# Side-chain edits to a nanobody designed against a PilZ domain protein

The target was a PilZ domain-containing protein from Plesiomonas.

Target sequence: MEQAQFFSVHQHLSVNIIPLRADETLPDDARFDEEIPLPFRIAAETAHLDISSIRSLRNIGSAADDLMGFLRIQQQKIDLVVNYILAQEDQPHLRHLTHSFSAGGFSYFADTPPASGSIMRIKLFLSQPAAAVYAYGEVSEVSIEDGRPLVQIRFIRLRDKDQDLLIRAALHEQQQQLKQRAELRVKD

Starting nanobody, numbered sequentially along its chain: EVQLVESGGGLVQPGGSLRLSCAASGFTFSDHAMSWVRQAPGKGLEWIGRISSDGYTIYNPSLESLVTISRDNSKNTLYLQMNSLRAEDTATYYCARHHGSYYVSGGLFGMDVWGQGTTVTVSS

Structure prediction before any mutation:
């Protein structure tokens, strides 16, 4: 069964890319789970408590609109704190910007691209939801885009809950891009 | 052998409801996220939603109000509840297993095992 690139978006997210040392090996599932930074675990749990995921609240009606607005503001406050905590895990000397991402991987431009098949440790920082993903990826392809090397990374170790976060981040951005295009058409 | 078998499809009138089942065998069902995907005649694949191993769900926004995905890990079974069905919901419905703790390339979004599908026809 063939399918299109679900949840792939062009968005510039901060990502730390850390090549494995020669004496390092890819962890098994248990060791991988232990490697995940505590702030990333906290952010993922916080994101899964999102009030918008509670479907019964969507049918309350207009009388509850002020309450829902207030709850949304409280969620935004929590997101700010979570993002501050996550910033401690961001290492500027390892930082790149994604060209695109999906639930299966991401692309980024590199002046000195790694060899195809290289294994990387990855910290990908999401804007919505307020979370970050710790993963291992493999360089699957290096191509030339606009005269610059474009590196494709596919995830090869990724927690189930973090795949959920990537899907949510991609859907959010797709919806924002469609909404923005619709608003531009109205201005015509 | 790893297998997914969908059932519960058939003919239903507009406005009706239908519950599809997907029986899983040959692997540890509770370790895997699962998805429902549909394909209308002559159309491409449309992703319906995903349920994680612990029950967290994410839906295609265009379908979110119409569908509910659930799982029963003790019975190795995935479910799709569809309500207020319309003619445009006529399609073959597939369940798919996601890779366990890793994800291979965005092309297939980590879905490695697919069922044969069950056909739902909505007509008066």
């Amino acid at each position: 069964m063939e399918q299109a690139q679900f949840f792939s978006v062009h968005q510039h997210l901060s990502v730390n890319i850390i090549p494995l040392r020669a004496d390092e090996t890819l962890p098994d599932d248990a060791r991988f789970d232990e490697e995940i930074p505590l702030p990333f675990r906290i952010a993922a749990e916080t994101a899964h408590l999102d009030i918008s995921s509670i479907r019964s609240l969507r049918n309350i009606g207009s009388a509850a609109d002020d309450l829902m607005g207030f709850l949304r503001i409280q969620q935004q406050k929590i997101d700010l704190v979570v993002n501050y905590i996550l910033a401690q895990e961001d290492q500027p000397h390892l930082r790149h910007l994604t060209h695109s991402f999906s639930a299966g991987g991401f692309s980024y431009f590199a002046d000195t691209p790694p060899a195809s098949g290289s294994i990387m440790r990855i910290k990908l920082f999401l804007s919505q939801p307020a979370a970050a993903v710790y993963a291992y990826g493999e360089v699957s392809e290096v191509s030339i885009e606009d005269g610059r090397p474009l590196v494709q990374i596919r995830f090869i170790r990724l927690r189930d809950k973090d795949q959920d976060l990537l899907i949510r981040a991609a859907l959010h951005e797709q919806q924002q891009q469609l909404k923005q295009r619709a608003e531009l058409r109205v201005k015509d | 052998e790893v297998q997914l078998v969908e059932s519960g499809g058939g003919l239903v009138q507009p406005g009706g409801s239908l519950r599809l089942s997907c029986a899983a065998s040959g692997f540890t069902f509770s370790d895997h996220a699962m998805s429902w995907v549909r394909q209308a005649p002559g159309k491409g694949l449309e992703w319906i939603g995903r349920i994680s191993s612990d029950g967290y769900t994410i839906y295609n926004p265009s379908l979110e109000s119409l569908v509910t995905i659930s799982r029963d890990n003790s019975k190795n079974t995935l479910y799709l509840q569809m309500n207020s069905l319309r003619a445009e919901d006529t399609a073959t419905y597939y369940c798919a297993r996601h890779h366990g703790s890793y994800y291979v390339s965005g092309g297939l979004f980590g879905m490695d095992v697919w069922g044969q599908g069950t056909t739902v026809t909505v007509s008066s």

All structures and binding effects here were computed, and would need confirming by experiment.

## 1. Tyr56Arg and Leu108Thr

Under Tyr56Arg in CDR2 and Leu108Thr in CDR3, the interface was predicted to weaken, so the starting design remained the template. Tyr56 had rested against target His48 and Arg168, while Leu108 only grazed target Glu2 and Gln3. The candidate could not be placed reliably; repulsion between the new arginine and Arg168 was one possible cause.

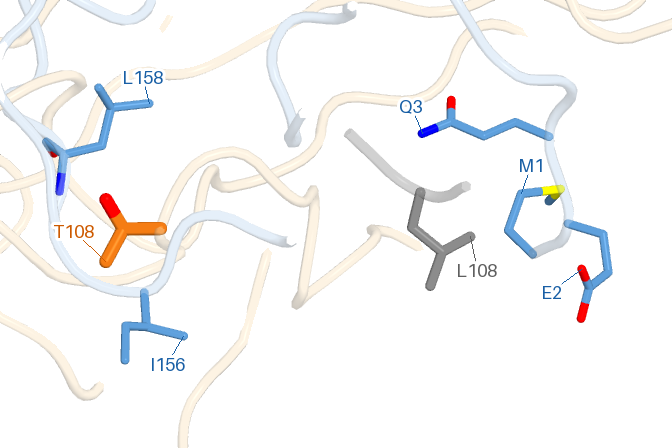
Leu108Thr laid onto the earlier pose near target Glu2 and Gln3, with the old side chain gray, the new one orange and target residues blue. Here and below, any dashes link polar atoms that lie close in one sampled model; the discussion ignores those that don't recur across predictions.

## 2. Gly55Asp and Tyr103Arg

The computed verdict on Gly55Asp in CDR2 with Tyr103Arg in CDR3 was beneficial, and this candidate became the template. Tyr103 had merely brushed the target, whereas Arg103 formed a salt bridge with target Asp29 and lay against target Arg157 despite their like charges. Its neighbours Tyr102 and Val104 gained contacts with target Leu158. Position 55 made no steady contact before or after, making the arginine the likelier contributor.

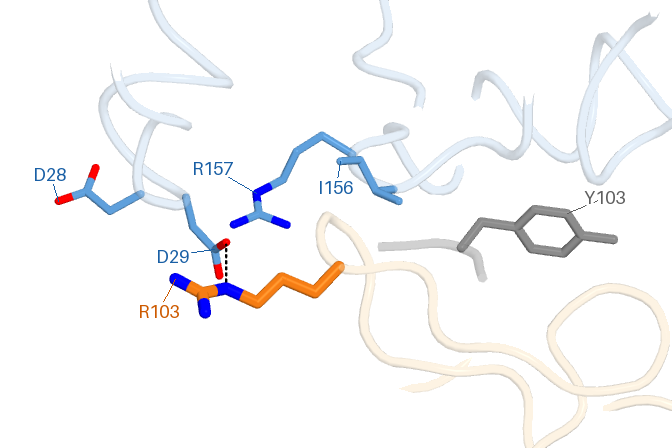
Tyr103Arg near target Asp29 and Arg157, with the old binder laid onto the new pose.

## 3. Tyr59Arg and Arg103Trp

With Tyr59Arg and Arg103Trp, the modelled interaction lost much of the template's strength. Tyr59, in CDR2, had packed against and hydrogen-bonded to target Arg55, which an arginine might repel. Tryptophan could not preserve the salt bridge to target Asp29. No dependable pose emerged.

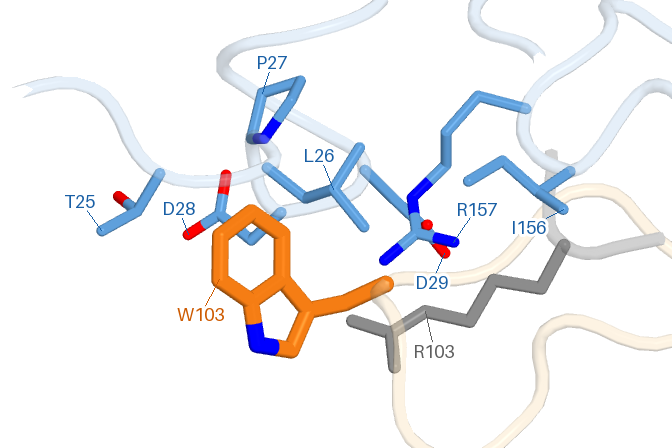
Arg103Trp laid onto the earlier pose near target Asp29 and Arg157.

## 4. Tyr102Met and Phe109Leu

Under the CDR3 edits Tyr102Met and Phe109Leu, the predicted interface became far weaker. Tyr102 had nestled among target Asp29, Phe32, Asp33 and Arg159, hydrogen-bonding to Asp33, while Phe109 covered target Ala4 through Phe7. Losing both rings and the hydroxyl may explain why the candidate found no convincing placement.

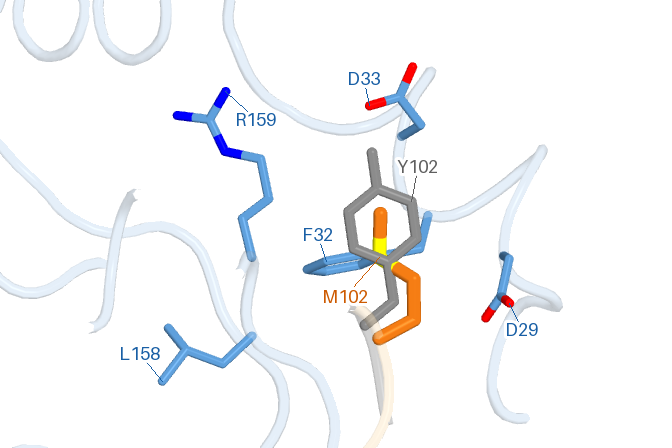
Tyr102Met beside target Phe32, Asp33 and Arg159.

## 5. Ser101Arg and Gly107Asp

Ser101Arg with Gly107Asp, both in CDR3, was predicted to be beneficial, and both edits entered the template. Ser101 had lightly touched target Leu158 and Asp160; Arg101 formed a backbone-to-backbone hydrogen bond with Asp160. Since that bond needed no particular side chain, the gain may have reflected better seating of the loop. Neither Gly107 nor Asp107 held a lasting contact.

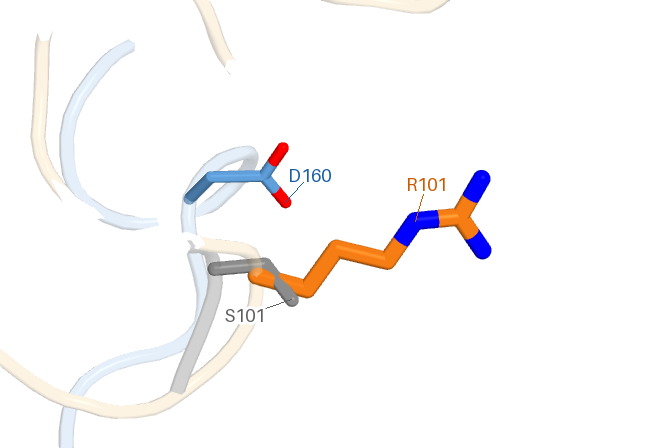
Ser101Arg beside target Asp160.

## 6. Asp31Ile and Val104Leu

The candidate carrying Asp31Ile in CDR1 and Val104Leu in CDR3 fell far below the template in predicted strength. Asp31 had only skimmed target Asp160, but Val104 fitted against target Phe155, Ile156 and Leu158, pairing backbones with Ile156. The longer leucine might have disturbed this fit, though no reliable pose was available to show it.

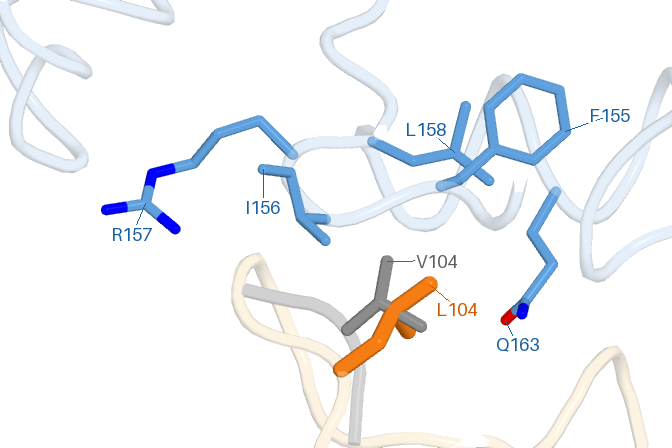
Val104Leu beside target Phe155, Ile156 and Leu158.

## 7. Ser52Asn and His99Arg

Under Ser52Asn in CDR2 and His99Arg in CDR3, the modelled interface became weaker. Asn52 turned a glancing contact with target Asp164 into a hydrogen bond. Arg99, however, gave up the histidine's packing against target Asp160 and hydrogen bond to Gln163, and binder Val104 lost its hold on target Phe155 and Ile156. These losses apparently outweighed the new bond.

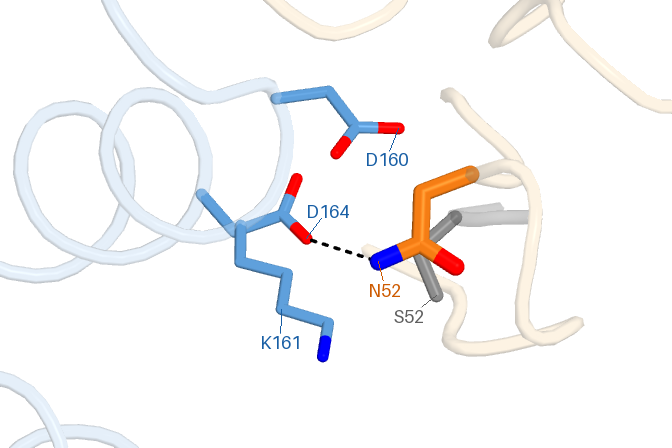
Ser52Asn near target Asp160, Lys161 and Asp164.

## 8. Tyr56Thr and Tyr102Glu

The computed verdict on Tyr56Thr with Tyr102Glu was strongly detrimental. Threonine was probably too short to reproduce the template's packing against target His48 and Asp164 and hydrogen bond to Arg168. Glutamate brought negative charge to a position that had faced target Asp29 and Asp33. The candidate's placement was uncertain.

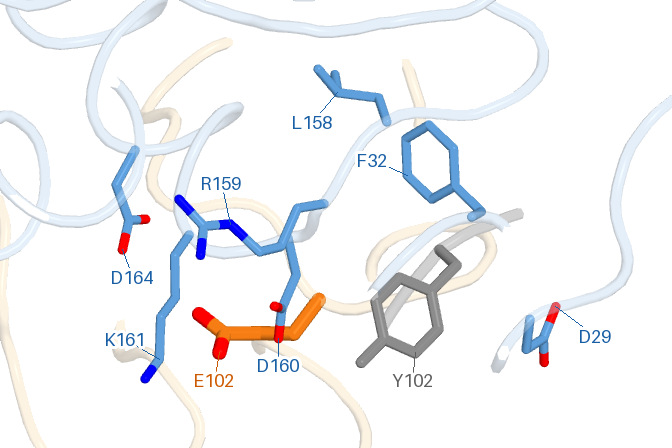
Tyr102Glu laid onto the earlier pose near target Asp29, Phe32 and Arg159.

## 9. Tyr56Ser and Phe109Tyr

With Tyr56Ser and Phe109Tyr, the predicted interaction lost considerable strength against the template. Where Phe109 had sat only loosely, Tyr109 packed against target Ala4 and Gln5 and hydrogen-bonded to Gln5. Ser56 lost the contacts with target His48, Asp164 and Arg168, and the binder shifted, suggesting that Tyr56 had helped anchor it.

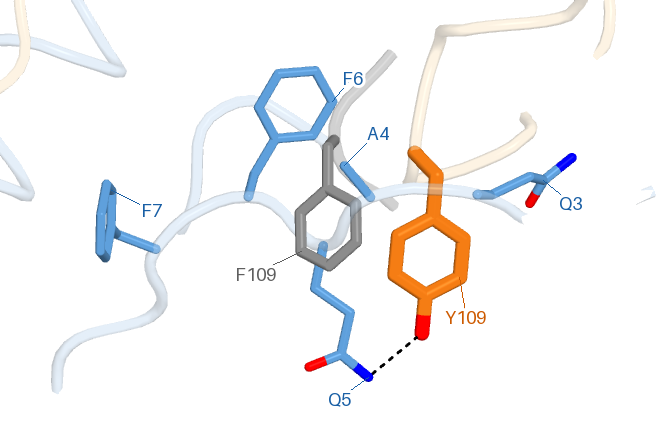
Phe109Tyr alongside target Gln3 through Phe7.

## 10. Ile58Gln and Arg101Asp

Under Ile58Gln and Arg101Asp, the interface was expected to become much weaker. Ile58, in CDR2, had lain along the target helix at Asp164, Ile167 and Arg168, packing that polar glutamine might suit less well. Asp101 risked repulsion from target Asp160. Without a trustworthy pose, both explanations stayed tentative.

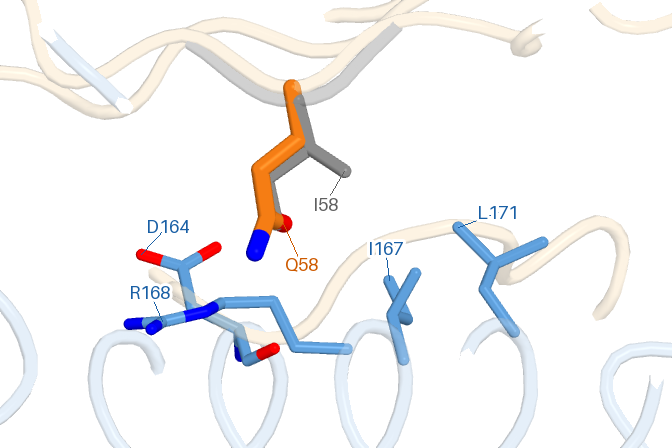
Ile58Gln laid onto the earlier pose near target Asp164, Ile167 and Arg168.

## 11. Tyr102Glu and Val104Tyr

Tyr102Glu with Val104Tyr was predicted to be severely detrimental, and no clear binding mode emerged. Glutamate again replaced a ring that had rested on target Phe32 amid acidic residues. Tyrosine may have been too bulky for the valine's seat against target Phe155 and Ile156.

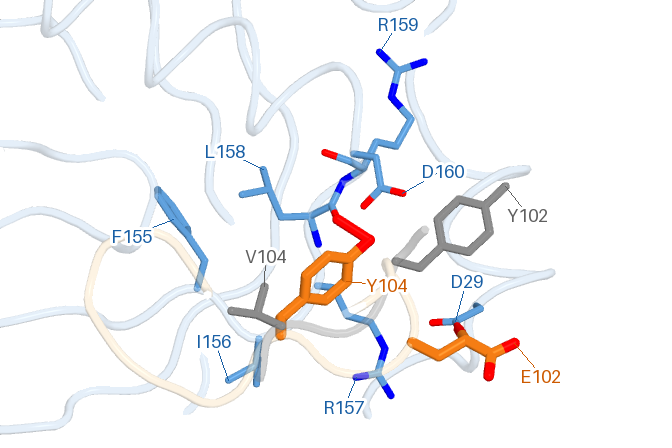
Val104Tyr and Tyr102Glu near target Asp29, Phe155, Ile156 and Arg159.

## 12. Arg101Ser and Arg103Phe

The modelled interaction of the Arg101Ser and Arg103Phe candidate weakened sharply against the template, leaving its pose unresolved. Arg101 had paired backbones with target Asp160, and Arg103 had formed a salt bridge with target Asp29. Earlier templates had accommodated Ser101, which cast more suspicion on phenylalanine. Yet the starting design had docked with the similar Tyr103, so contacts did not fully explain the drop.

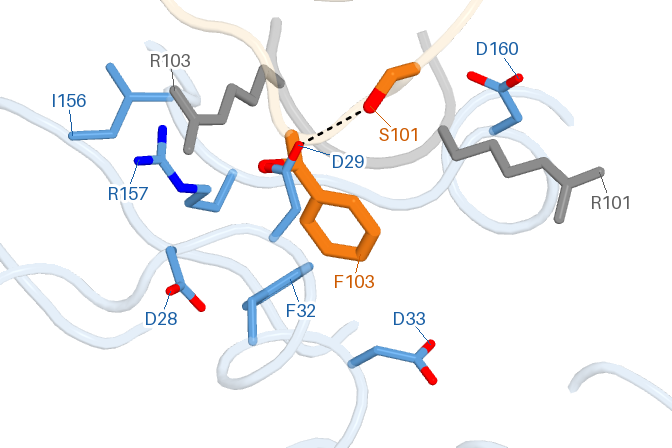
Arg103Phe and Arg101Ser near target Asp29, Arg157 and Asp160.

## 13. Asp54Trp and His99Ser

Under Asp54Trp in CDR2 and His99Ser, the predicted interface became neither appreciably stronger nor weaker, and the template was kept. Trp54 traded a salt bridge with target Lys161 for packing across Asp160, Lys161 and Asp164. Ser99 lost the histidine's contacts with target Asp160 and Gln163. Gains and losses may have cancelled.

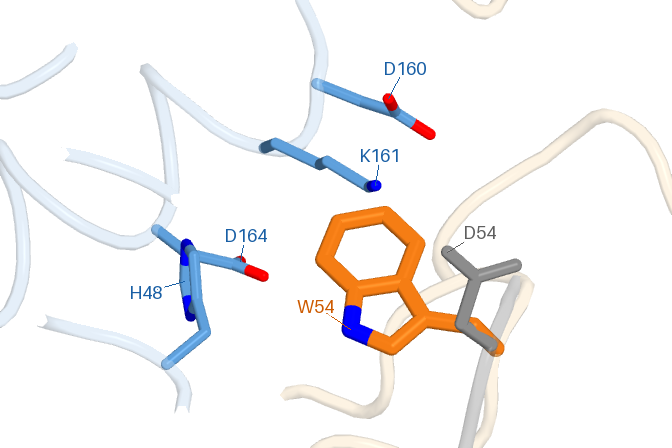
Asp54Trp beside target Asp160, Lys161 and Asp164.

## 14. His99Tyr and Phe109Asp

The computed verdict on His99Tyr with Phe109Asp was beneficial, and this candidate became the template. Tyr99 lay against target Asp160 and Gln163, exchanging the histidine's hydrogen bond to Gln163 for one to the target's Leu158 backbone. Replacing the loosely held phenylalanine, Asp109 hydrogen-bonded to the backbone of target Gln5, Phe6 and Phe7, while its own backbone bonded to Gln163. Carboxylates readily accept hydrogen bonds from successive backbone NH groups, which probably explained the fit, although neither edit was tried alone.

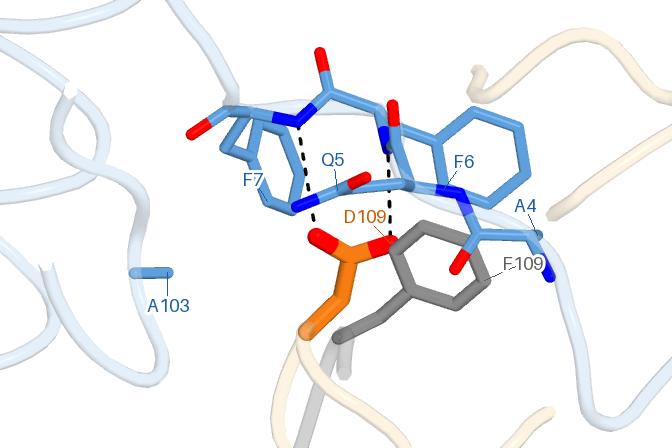
Phe109Asp alongside target Ala4 through Phe7.

## 15. Tyr102Gln and Arg103Leu

With Tyr102Gln and Arg103Leu, the interaction was predicted to lose a great deal of the template's strength. The candidate could not be positioned with confidence. Glutamine lacked the ring that had met target Phe32 and Arg159, and leucine lacked the charge that had paired with target Asp29; either loss could have mattered.

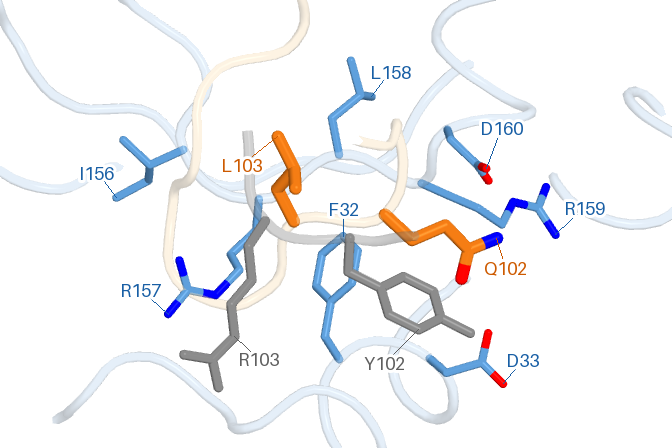
Tyr102Gln and Arg103Leu laid onto the earlier pose near target Phe32, Asp33 and Arg157.

## 16. Arg103Gln and Val104Ile

Under Arg103Gln and Val104Ile, the computed interface became far weaker, with no settled pose. Glutamine, though polar, could not form the salt bridge to target Asp29. Isoleucine's extra carbon might also have crowded the target strand at Phe155 through Arg157, where valine had fitted.

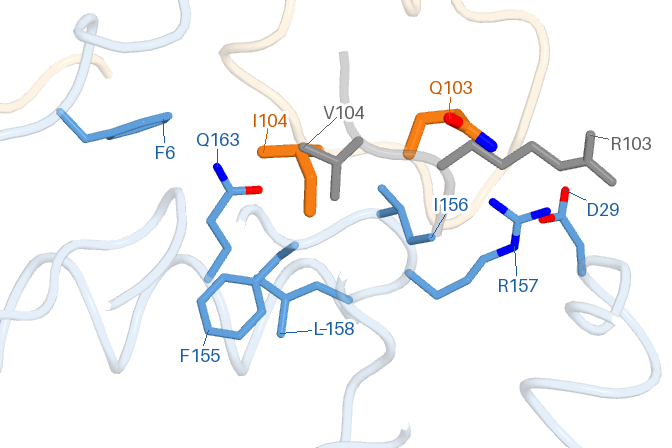
Val104Ile and Arg103Gln near target Asp29 and Phe155 through Leu158.

## 17. Tyr59Trp and Val104Phe

Tyr59Trp with Val104Phe was predicted to be detrimental. Trp59 lost the hydrogen bond and packing with target Arg55 and only brushed Leu171. Phe104 touched target Gly104 and Phe155 but gave up the backbone pairing with Ile156. Binder Tyr99 also lost its contacts, suggesting that CDR3 had been displaced.

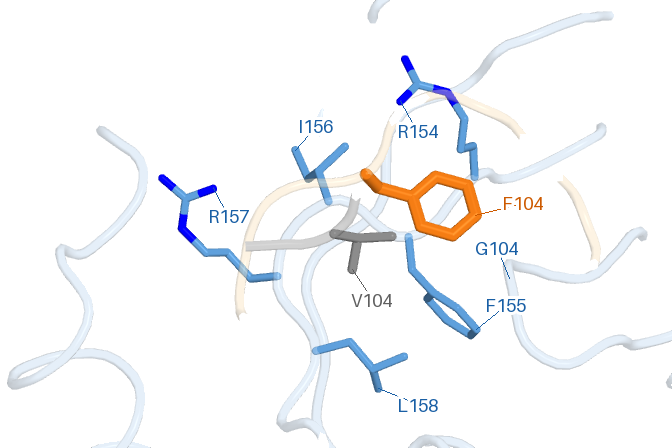
Val104Phe near target Gly104, Phe155 and Ile156.

## The resulting design

Candidate 14 was the best overall, with a confidently modelled interface and far better predicted binding than the starting design. It carried Gly55Asp, His99Tyr, Ser101Arg, Tyr103Arg, Gly107Asp and Phe109Asp.

Final sequence: EVQLVESGGGLVQPGGSLRLSCAASGFTFSDHAMSWVRQAPGKGLEWIGRISSDDYTIYNPSLESLVTISRDNSKNTLYLQMNSLRAEDTATYYCARHYGRYRVSGDLDGMDVWGQGTTVTVSS

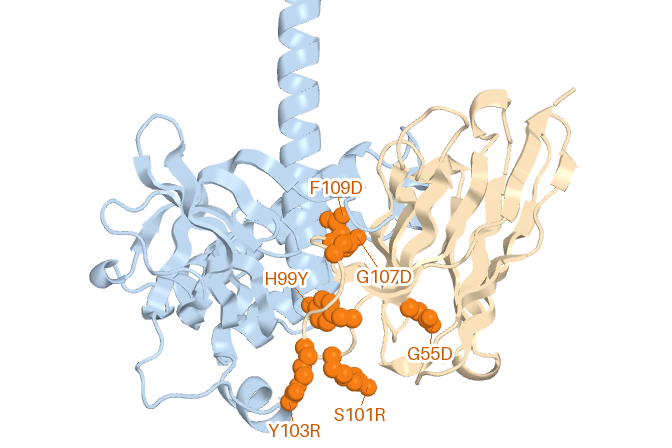
The final complex, with the target pale blue, the binder pale orange and side chains that differ from the start as orange spheres.

## What the predictions favoured

In CDR3, the predictions favoured hydrogen bonds to the target backbone at Ile156, Leu158 and Asp160, supported by well-matched side chains. These were tyrosine at 99, arginine at 101, tyrosine at 102 against target Phe32 and Asp33, arginine at 103 facing target Asp29, and compact valine at 104. Aspartate at 109 suited the target's N-terminal backbone.

In CDR2, they favoured keeping Tyr56 and nonpolar Ile58 against the target helix around Arg168, and Tyr59 against target Arg55. Binder Trp47 and Arg50, never edited, supplied packing against target Phe6 and Phe7 and a salt bridge to target Asp164, respectively.

Because edits always came in pairs, each preference remained an inference. Taken together, the predictions argued against replacing the tyrosines at binder positions 56, 59 and 102, removing the positive charge at 103, or enlarging the side chain at 104.